# A nanobody against an antibiotic biosynthesis monooxygenase

A glutamate on one of the target's helices stood out in this site, where it met both CDR2 and CDR3 of the starting nanobody. Beside it lay a helical surface rich in alanine and bordered by charged residues. The target was an antibiotic biosynthesis monooxygenase from an Alphaproteobacteria bacterium. All structures and binding outcomes described here were computed, not measured.

Target sequence: MGGEPMLIVTGEIEIDPAAAEALRAAALPMMEATAREPGCRFYRFYQDVGRPGVFRVYEEWESQADLDAHMTTPHMAEWRRALGEIGVRRRQVRILSGATVREL

Starting nanobody: QVQLQESGGGLVQAGGSLRLSCKASGITFSITIMTWYRQAPGKERELVALILSSGIKYTVDSVKGRFTISRDNVQNTVYLEMNNLKPEDTAVYYCNAYDKSSRLQYWGQGTQVTVSS

The predicted pose of the binder on its target:
Amino acid sequence: MGGEPMLIVTGEIEIDPAAAEALRAAALPMMEATAREPGCRFYRFYQDVGRPGVFRVYEEWESQADLDAHMTTPHMAEWRRALGEIGVRRRQVRILSGATVREL
Amino acid sequence: QVQLQESGGGLVQAGGSLRLSCKASGITFSITIMTWYRQAPGKERELVALILSSGIKYTVDSVKGRFTISRDNVQNTVYLEMNNLKPEDTAVYYCNAYDKSSRLQYWGQGTQVTVSS
């Protein structure tokens, strides 16, 4: 009964490009700690190749309950504080559900 | 007028230690992201370490465990403690300040670190 229906969380965070290294620095421990959470299948940040101040997070979670627990972790609190110091210009992050997986 | 003044560079034998300082004036230091960069002759400037005003910090893998960044928000100073120095650490070290309110970066003039084998 594999829990193949998962939640995908993805979206963009835009900051001043001058702070990109600070965001990269904060994101590394965030990804490491999140990867160890129960129900986290995948969690990474990606920098847009043409817009150095734009980052995309891509996350896969087994359940809403796992995602809800993630929101209360100490590393999530640290991440929010870091974003406040860096300064977020724009954020749009969405939860996608109901997807099925097929290989290409 | 923003000024960043680096000091503490010099000539040191491999395996030795140095402590770099960068004193900042003319900025609101307590909300500023501070970064150390270095540039070796003929190479591009590279990030070495950074520290957020909260104390969250990052050091690049090549110096992890040997270099430590810290800040003193009372003295408006950021430090780079460099231990177990190697010849490949030879470079001009620059202090950088990013002020998110003005969206400007500021650079010091640099301090030379030379590690002899």

Residues are numbered sequentially along each chain, without an antibody scheme. The glutamate, Glu85, initially formed hydrogen bonds with the binder's Ser53, Ser54 and Lys100. Binder residues Ile33, Leu50 and Tyr58 covered the target helix around Ala22 and Ala25, while CDR3 also reached the loop carrying Asp16, Ala18 and Ala19.

## Design 1

Serine 53, in CDR2, was mutated to isoleucine. The serine had hydrogen-bonded to target Glu85 through both its side chain and its backbone. The design ranked far better and became the parent sequence. Ile53 gave up those bonds and rested against Glu85, while binder Thr32 gained a hydrogen bond to that glutamate's backbone. Nonpolar packing may have been worth more here than a hydroxyl competing with water.

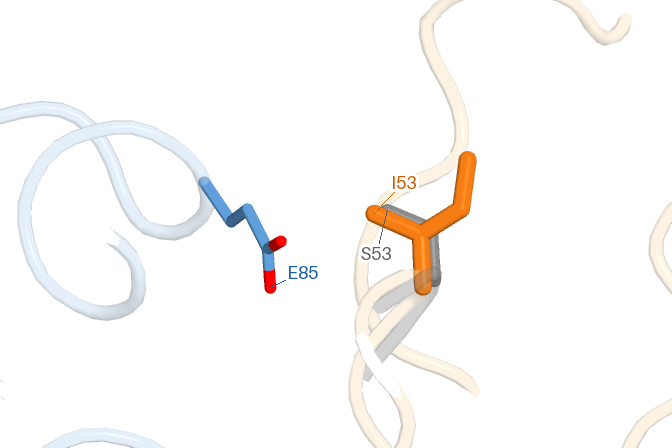
Serine 53 to isoleucine beside target Glu85, with the old side chain in gray, the new one in orange and the target in blue. These views use one predicted model apiece and draw its polar contacts as dashes; the discussion ignores those that don't recur across predictions.

## Design 2

Tyrosine 98, which lay across target Asp16, Ala18 and Ala19, was changed to serine. This ranked far worse than the parent, and the complex could not be modelled reliably. Serine was probably too small to replace the broad surface that the ring had offered this loop.

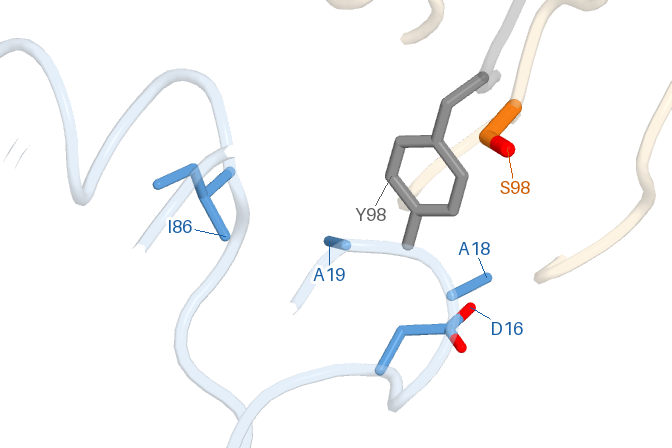
Tyrosine 98 to serine, with target Asp16, Ala18, Ala19 and Ile86.

## Design 3

Three mutations came together: isoleucine 33 to tryptophan, leucine 50 to glycine and isoleucine 56 to arginine. On the target, Ile33 had touched Ala19 and Ala22, Leu50 had met Glu21 and Ala22, and Ile56 had reached Ala26, Glu78 and Ala82. The combination was predicted to be severely damaging and gave no convincing binding geometry. Adding bulk, a gap and a charge may have disrupted the fit over the alanines, but no single mutation could be blamed.

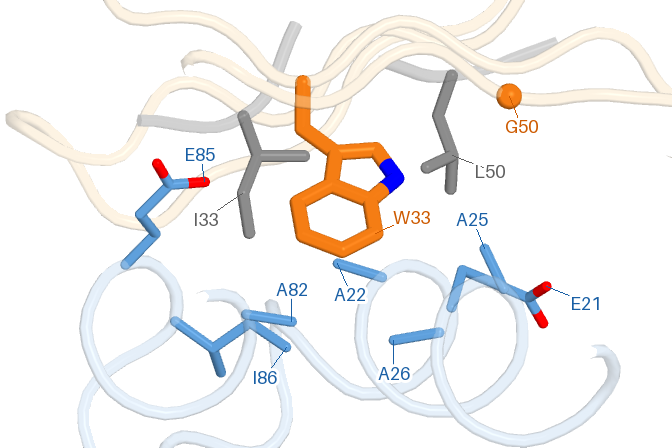
Isoleucine 33 to tryptophan and leucine 50 to glycine, with target residues including Glu21, Ala22 and Ile86.

## Design 4

Serine 54 was mutated to lysine. It had touched target Arg81 and held Glu85 with side-chain and backbone hydrogen bonds. The design ranked far worse, and its placement on the target was uncertain. Although lysine can pair with glutamate, it probably could not reproduce the short reach of the hydroxyl, and Arg81 may have repelled it.

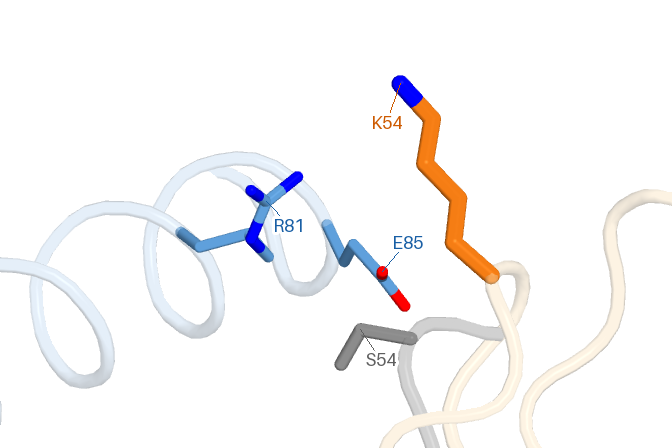
Serine 54 to lysine, near target Arg81 and Glu85.

## Design 5

In CDR3, glutamine 105, a neighbor of target Ala18, was changed to tyrosine. The mutation was predicted to be highly damaging. No dependable structure emerged, so it remained a guess that the rigid ring crowded the target loop.

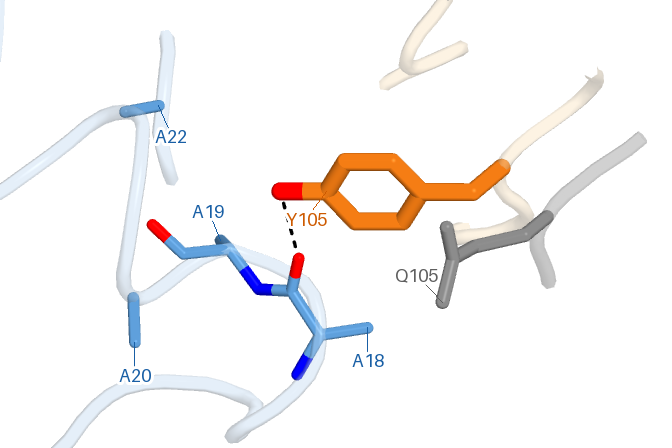
Glutamine 105 to tyrosine, with target Ala18, Ala19, Ala20 and Ala22.

## Design 6

Isoleucine 33, which sat against target Ala19 and Ala22, was mutated to threonine. The result ranked far worse, with no well-defined complex. Threonine kept the branching but was smaller and polar, which likely made it a poor partner for alanine methyl groups.

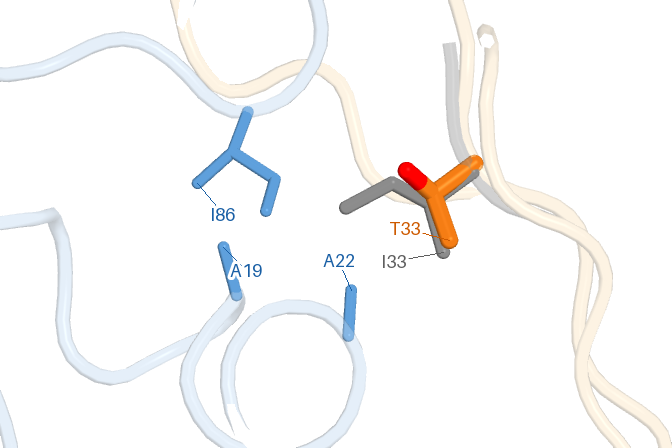
Isoleucine 33 to threonine, overlaid on the parent's pose, with target Ala19, Ala22 and Ile86.

## Design 7

Leucine 50 was changed to isoleucine where it contacted target Glu21 and Ala22. Heavy damage was predicted, and the nanobody could not be placed with confidence. Because the two residues have the same size and similar hydrophobicity, the likely cause was shape, with isoleucine branching closer to the backbone.

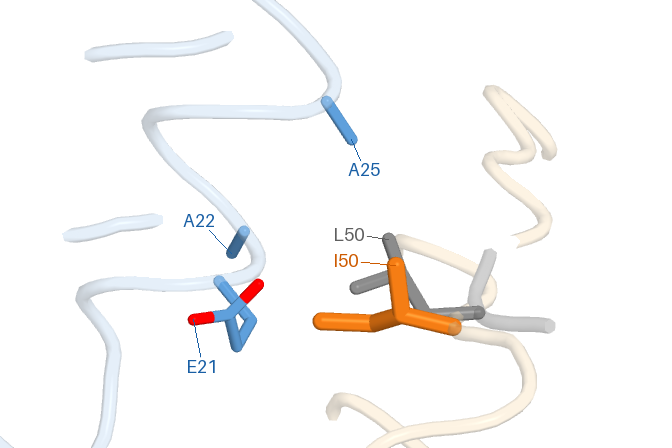
Leucine 50 to isoleucine, facing target Glu21, Ala22 and Ala25.

## Design 8

Leucine 50, in contact with target Glu21 and Ala22, was next mutated to methionine. This design also ranked far worse and yielded no trustworthy interface. A longer, flexible side chain thus failed to substitute as well, suggesting that the helix suited leucine's particular shape and that hydrophobicity alone was insufficient.

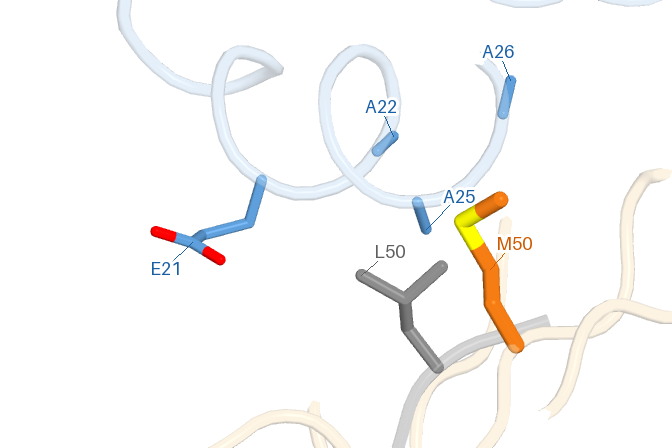
Leucine 50 to methionine, with target Glu21, Ala22, Ala25 and Ala26.

## Design 9

Leucine 52, which leaned on target Ala82, Glu85 and Ile86, was mutated to tryptophan. Predicted to be strongly advantageous, this design became the parent sequence, now carrying Trp52 and Ile53. The indole kept leucine's contacts and extended to target Ala22, Ala26 and Arg81. Binder Tyr37 also met target Glu21, and position 53 recovered its backbone hydrogen bond to Glu85, although binder Thr32 lost contact. The small alanines apparently left room for a broad ring to bridge the two helices.

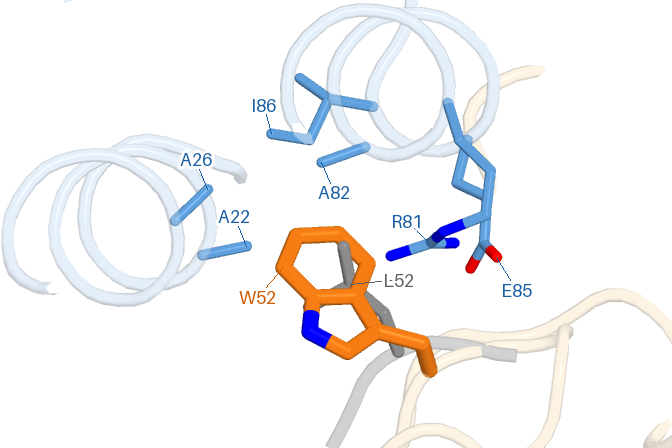
Leucine 52 to tryptophan, among target Ala22, Ala26, Arg81, Ala82, Glu85 and Ile86.

## Design 10

Leucine 104, a CDR3 residue with no consistent target contact, was changed to arginine. The mutation was predicted to be tolerated, ranking about level with the parent, and was not retained. Arginine found no stable partner on the target either, which probably explained why the added charge mattered so little.

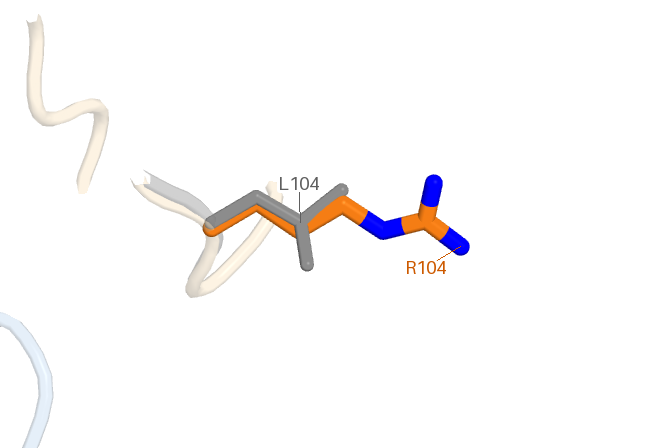
Leucine 104 to arginine, with no target residue near enough to show.

## Design 11

This design combined leucine 50 to glutamine, isoleucine 53 to threonine and lysine 100 to asparagine. Leu50 had touched target Ala22, and Ile53 had engaged Glu85. Lys100 had hydrogen-bonded to the backbone of target Gly84 while lying along Ile86 and Gly87. The design ranked far worse and produced no reliable complex. Reduced nonpolar packing or the loss of lysine's reach could have contributed, but their effects were not separable.

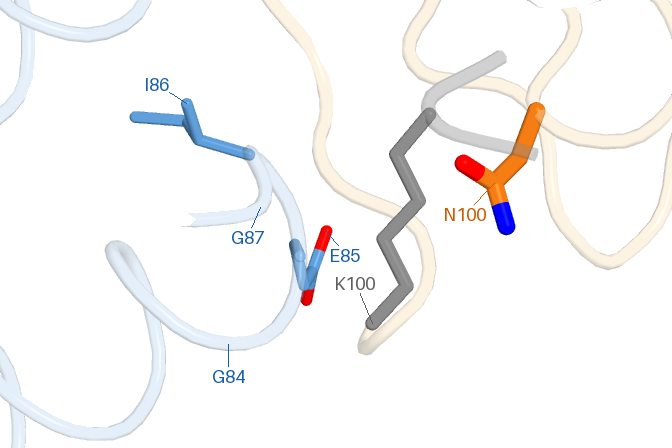
Lysine 100 to asparagine, superimposed on the parent's pose, with target Gly84, Glu85, Ile86 and Gly87.

## Design 12

Threonine 32, in CDR1, was mutated to leucine. In this parent it made no lasting contact with the target. The ranking was essentially unchanged, so the parent sequence stayed. Leu32 likewise remained off the interface, and binder Tyr98 lost its packing and hydrogen bond with target Ile86 at no apparent cost.

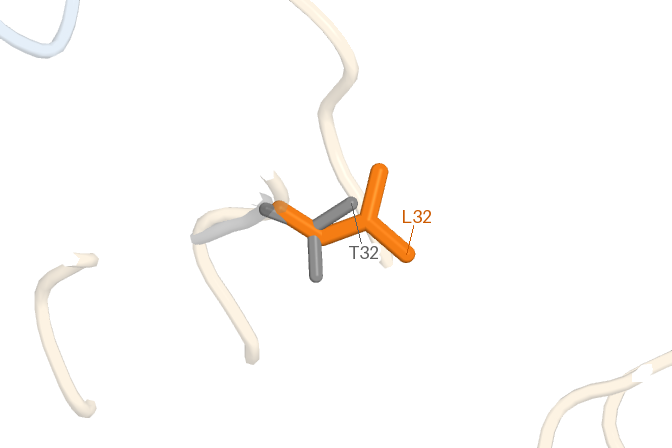
Threonine 32 to leucine, with no target residue within drawing range.

## Design 13

Tryptophan 52 was changed to isoleucine. Its ring had spanned from target Ala22 and Ala26 to Arg81, Ala82, Glu85 and Ile86. The design ranked far worse. Ile52 still touched Ala22, Glu85 and Ile86 but missed the others, and both the contact of binder Tyr37 and the backbone hydrogen bond of Ile53 disappeared. Together with the earlier leucine, this suggested that a medium-sized aliphatic residue underfilled the space.

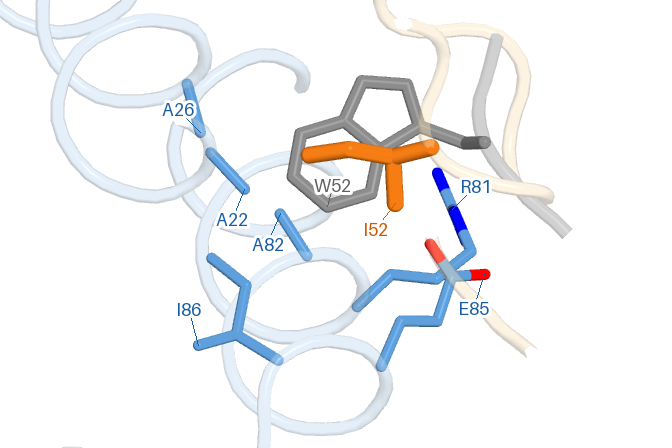
Tryptophan 52 to isoleucine, with target Ala22, Ala26, Arg81, Ala82, Glu85 and Ile86.

## Design 14

Lysine 100 was mutated to aspartate. It had donated a hydrogen bond to the backbone of target Gly84 and touched Ile86 and Gly87. The change was predicted to be very damaging, leaving the binding geometry unresolved. Carbonyl oxygens at a helix's C-terminal end favor a positive donor, so a short acidic residue was probably mismatched, especially near target Glu85.

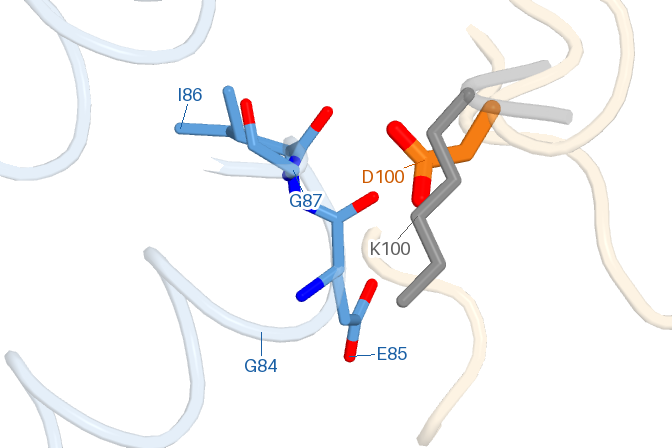
Lysine 100 to aspartate, placed on the parent's pose, beside target Gly84 through Gly87.

## Design 15

The mutations here were threonine 32 to leucine, arginine 103 to glutamate and leucine 104 to arginine. Arg103 had sat near the similarly charged target Arg89, while the other two lacked persistent contacts. The design ranked better and became the parent sequence with all three mutations.

Glu103 formed a salt bridge with Arg89, although it also lay against the target's negative Asp16. Leu32 and Arg104 stayed off the interface, and each had been neutral alone. That pointed to the exchange of repulsion for attraction at position 103 as the likely reason, though this mutation was never tested by itself.

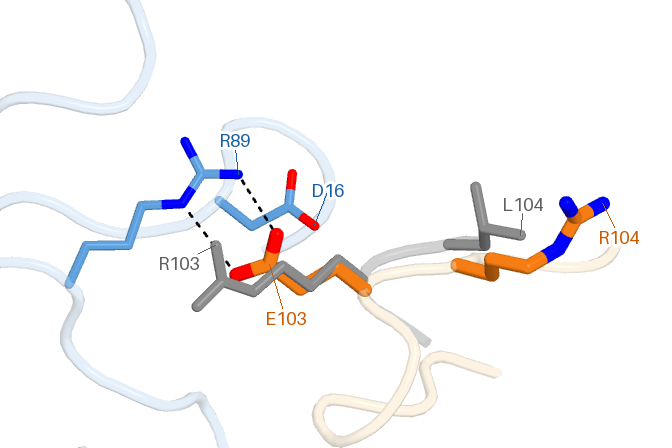
Arginine 103 to glutamate and leucine 104 to arginine, with target Asp16 and Arg89.

## Design 16

Tyrosine 98, now hydrogen-bonded to target Asp16 and covering Ala18 and Ala19, was changed to arginine. It ranked far worse than the parent, without a credible model of the complex. Any attraction to Asp16 seemingly failed to make up for the missing ring, consistent with the result for serine.

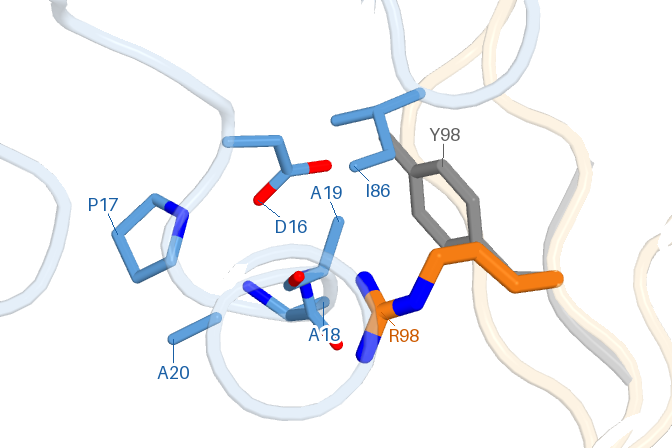
Tyrosine 98 to arginine, overlaid on the parent's pose, with target Asp16 through Ala20 and Ile86.

## Design 17

CDR3 received three mutations: tyrosine 98 to phenylalanine, lysine 100 to histidine and glutamate 103 to isoleucine. The old residues had bonded to the target's Asp16, Gly84 backbone and Arg89, respectively. The set was predicted to be severely damaging, and no clear interface was obtained. Each mutation removed or altered a polar group, but which loss mattered most could not be determined.

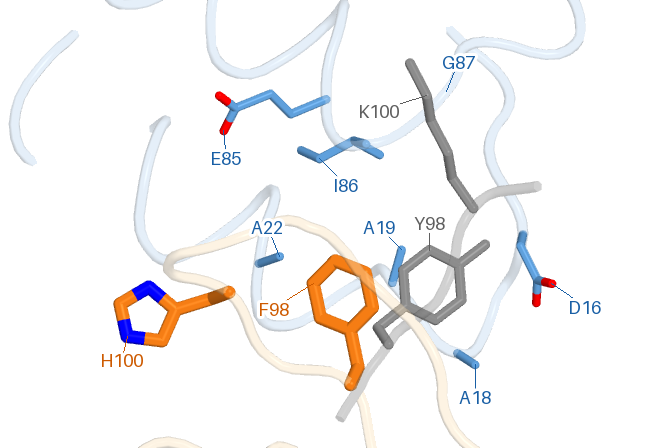
Tyrosine 98 to phenylalanine and lysine 100 to histidine, with target residues including Asp16, Ala18, Glu85 and Ile86.

## The best design and what the predictions favored

Design 15 was the best overall and ranked far better than the starting nanobody. It differed from the start by Leu32, Trp52, Ile53, Glu103 and Arg104.

Final sequence: QVQLQESGGGLVQAGGSLRLSCKASGITFSILIMTWYRQAPGKERELVALIWISGIKYTVDSVKGRFTISRDNVQNTVYLEMNNLKPEDTAVYYCNAYDKSSERQYWGQGTQVTVSS

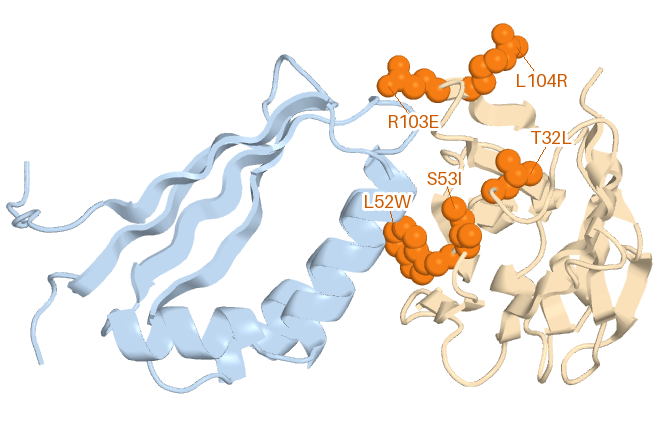
The final complex, with the target in pale blue, the binder in pale orange and the mutated side chains as orange spheres.

The predictions favored a binder with a closely fitted nonpolar center over the target's alanine-rich surface. The large gains came from tryptophan at position 52, bridging the helices, and isoleucine at 53, against target Glu85. Beside them, Ile33 was preferred to polar threonine, and Leu50 even to isoleucine or methionine.

Around that center, the favored binder residues were a small hydrogen-bonding serine at 54 for Glu85, a long, positive lysine at 100 for the Gly84 backbone, and an aromatic tyrosine at 98 across the Asp16 loop. An acidic residue at 103, opposite target Arg89, probably helped, while positions 32 and 104 accepted the mutations tried.

The changes to avoid, by these predictions, were shrinking position 52, reshaping 50, removing the ring at 98 and placing tyrosine at 105 or an acid at 100. Nor was a nearby opposite charge sufficient reason to replace a well-fitted residue, as lysine at 54 and arginine at 98 both ranked far worse.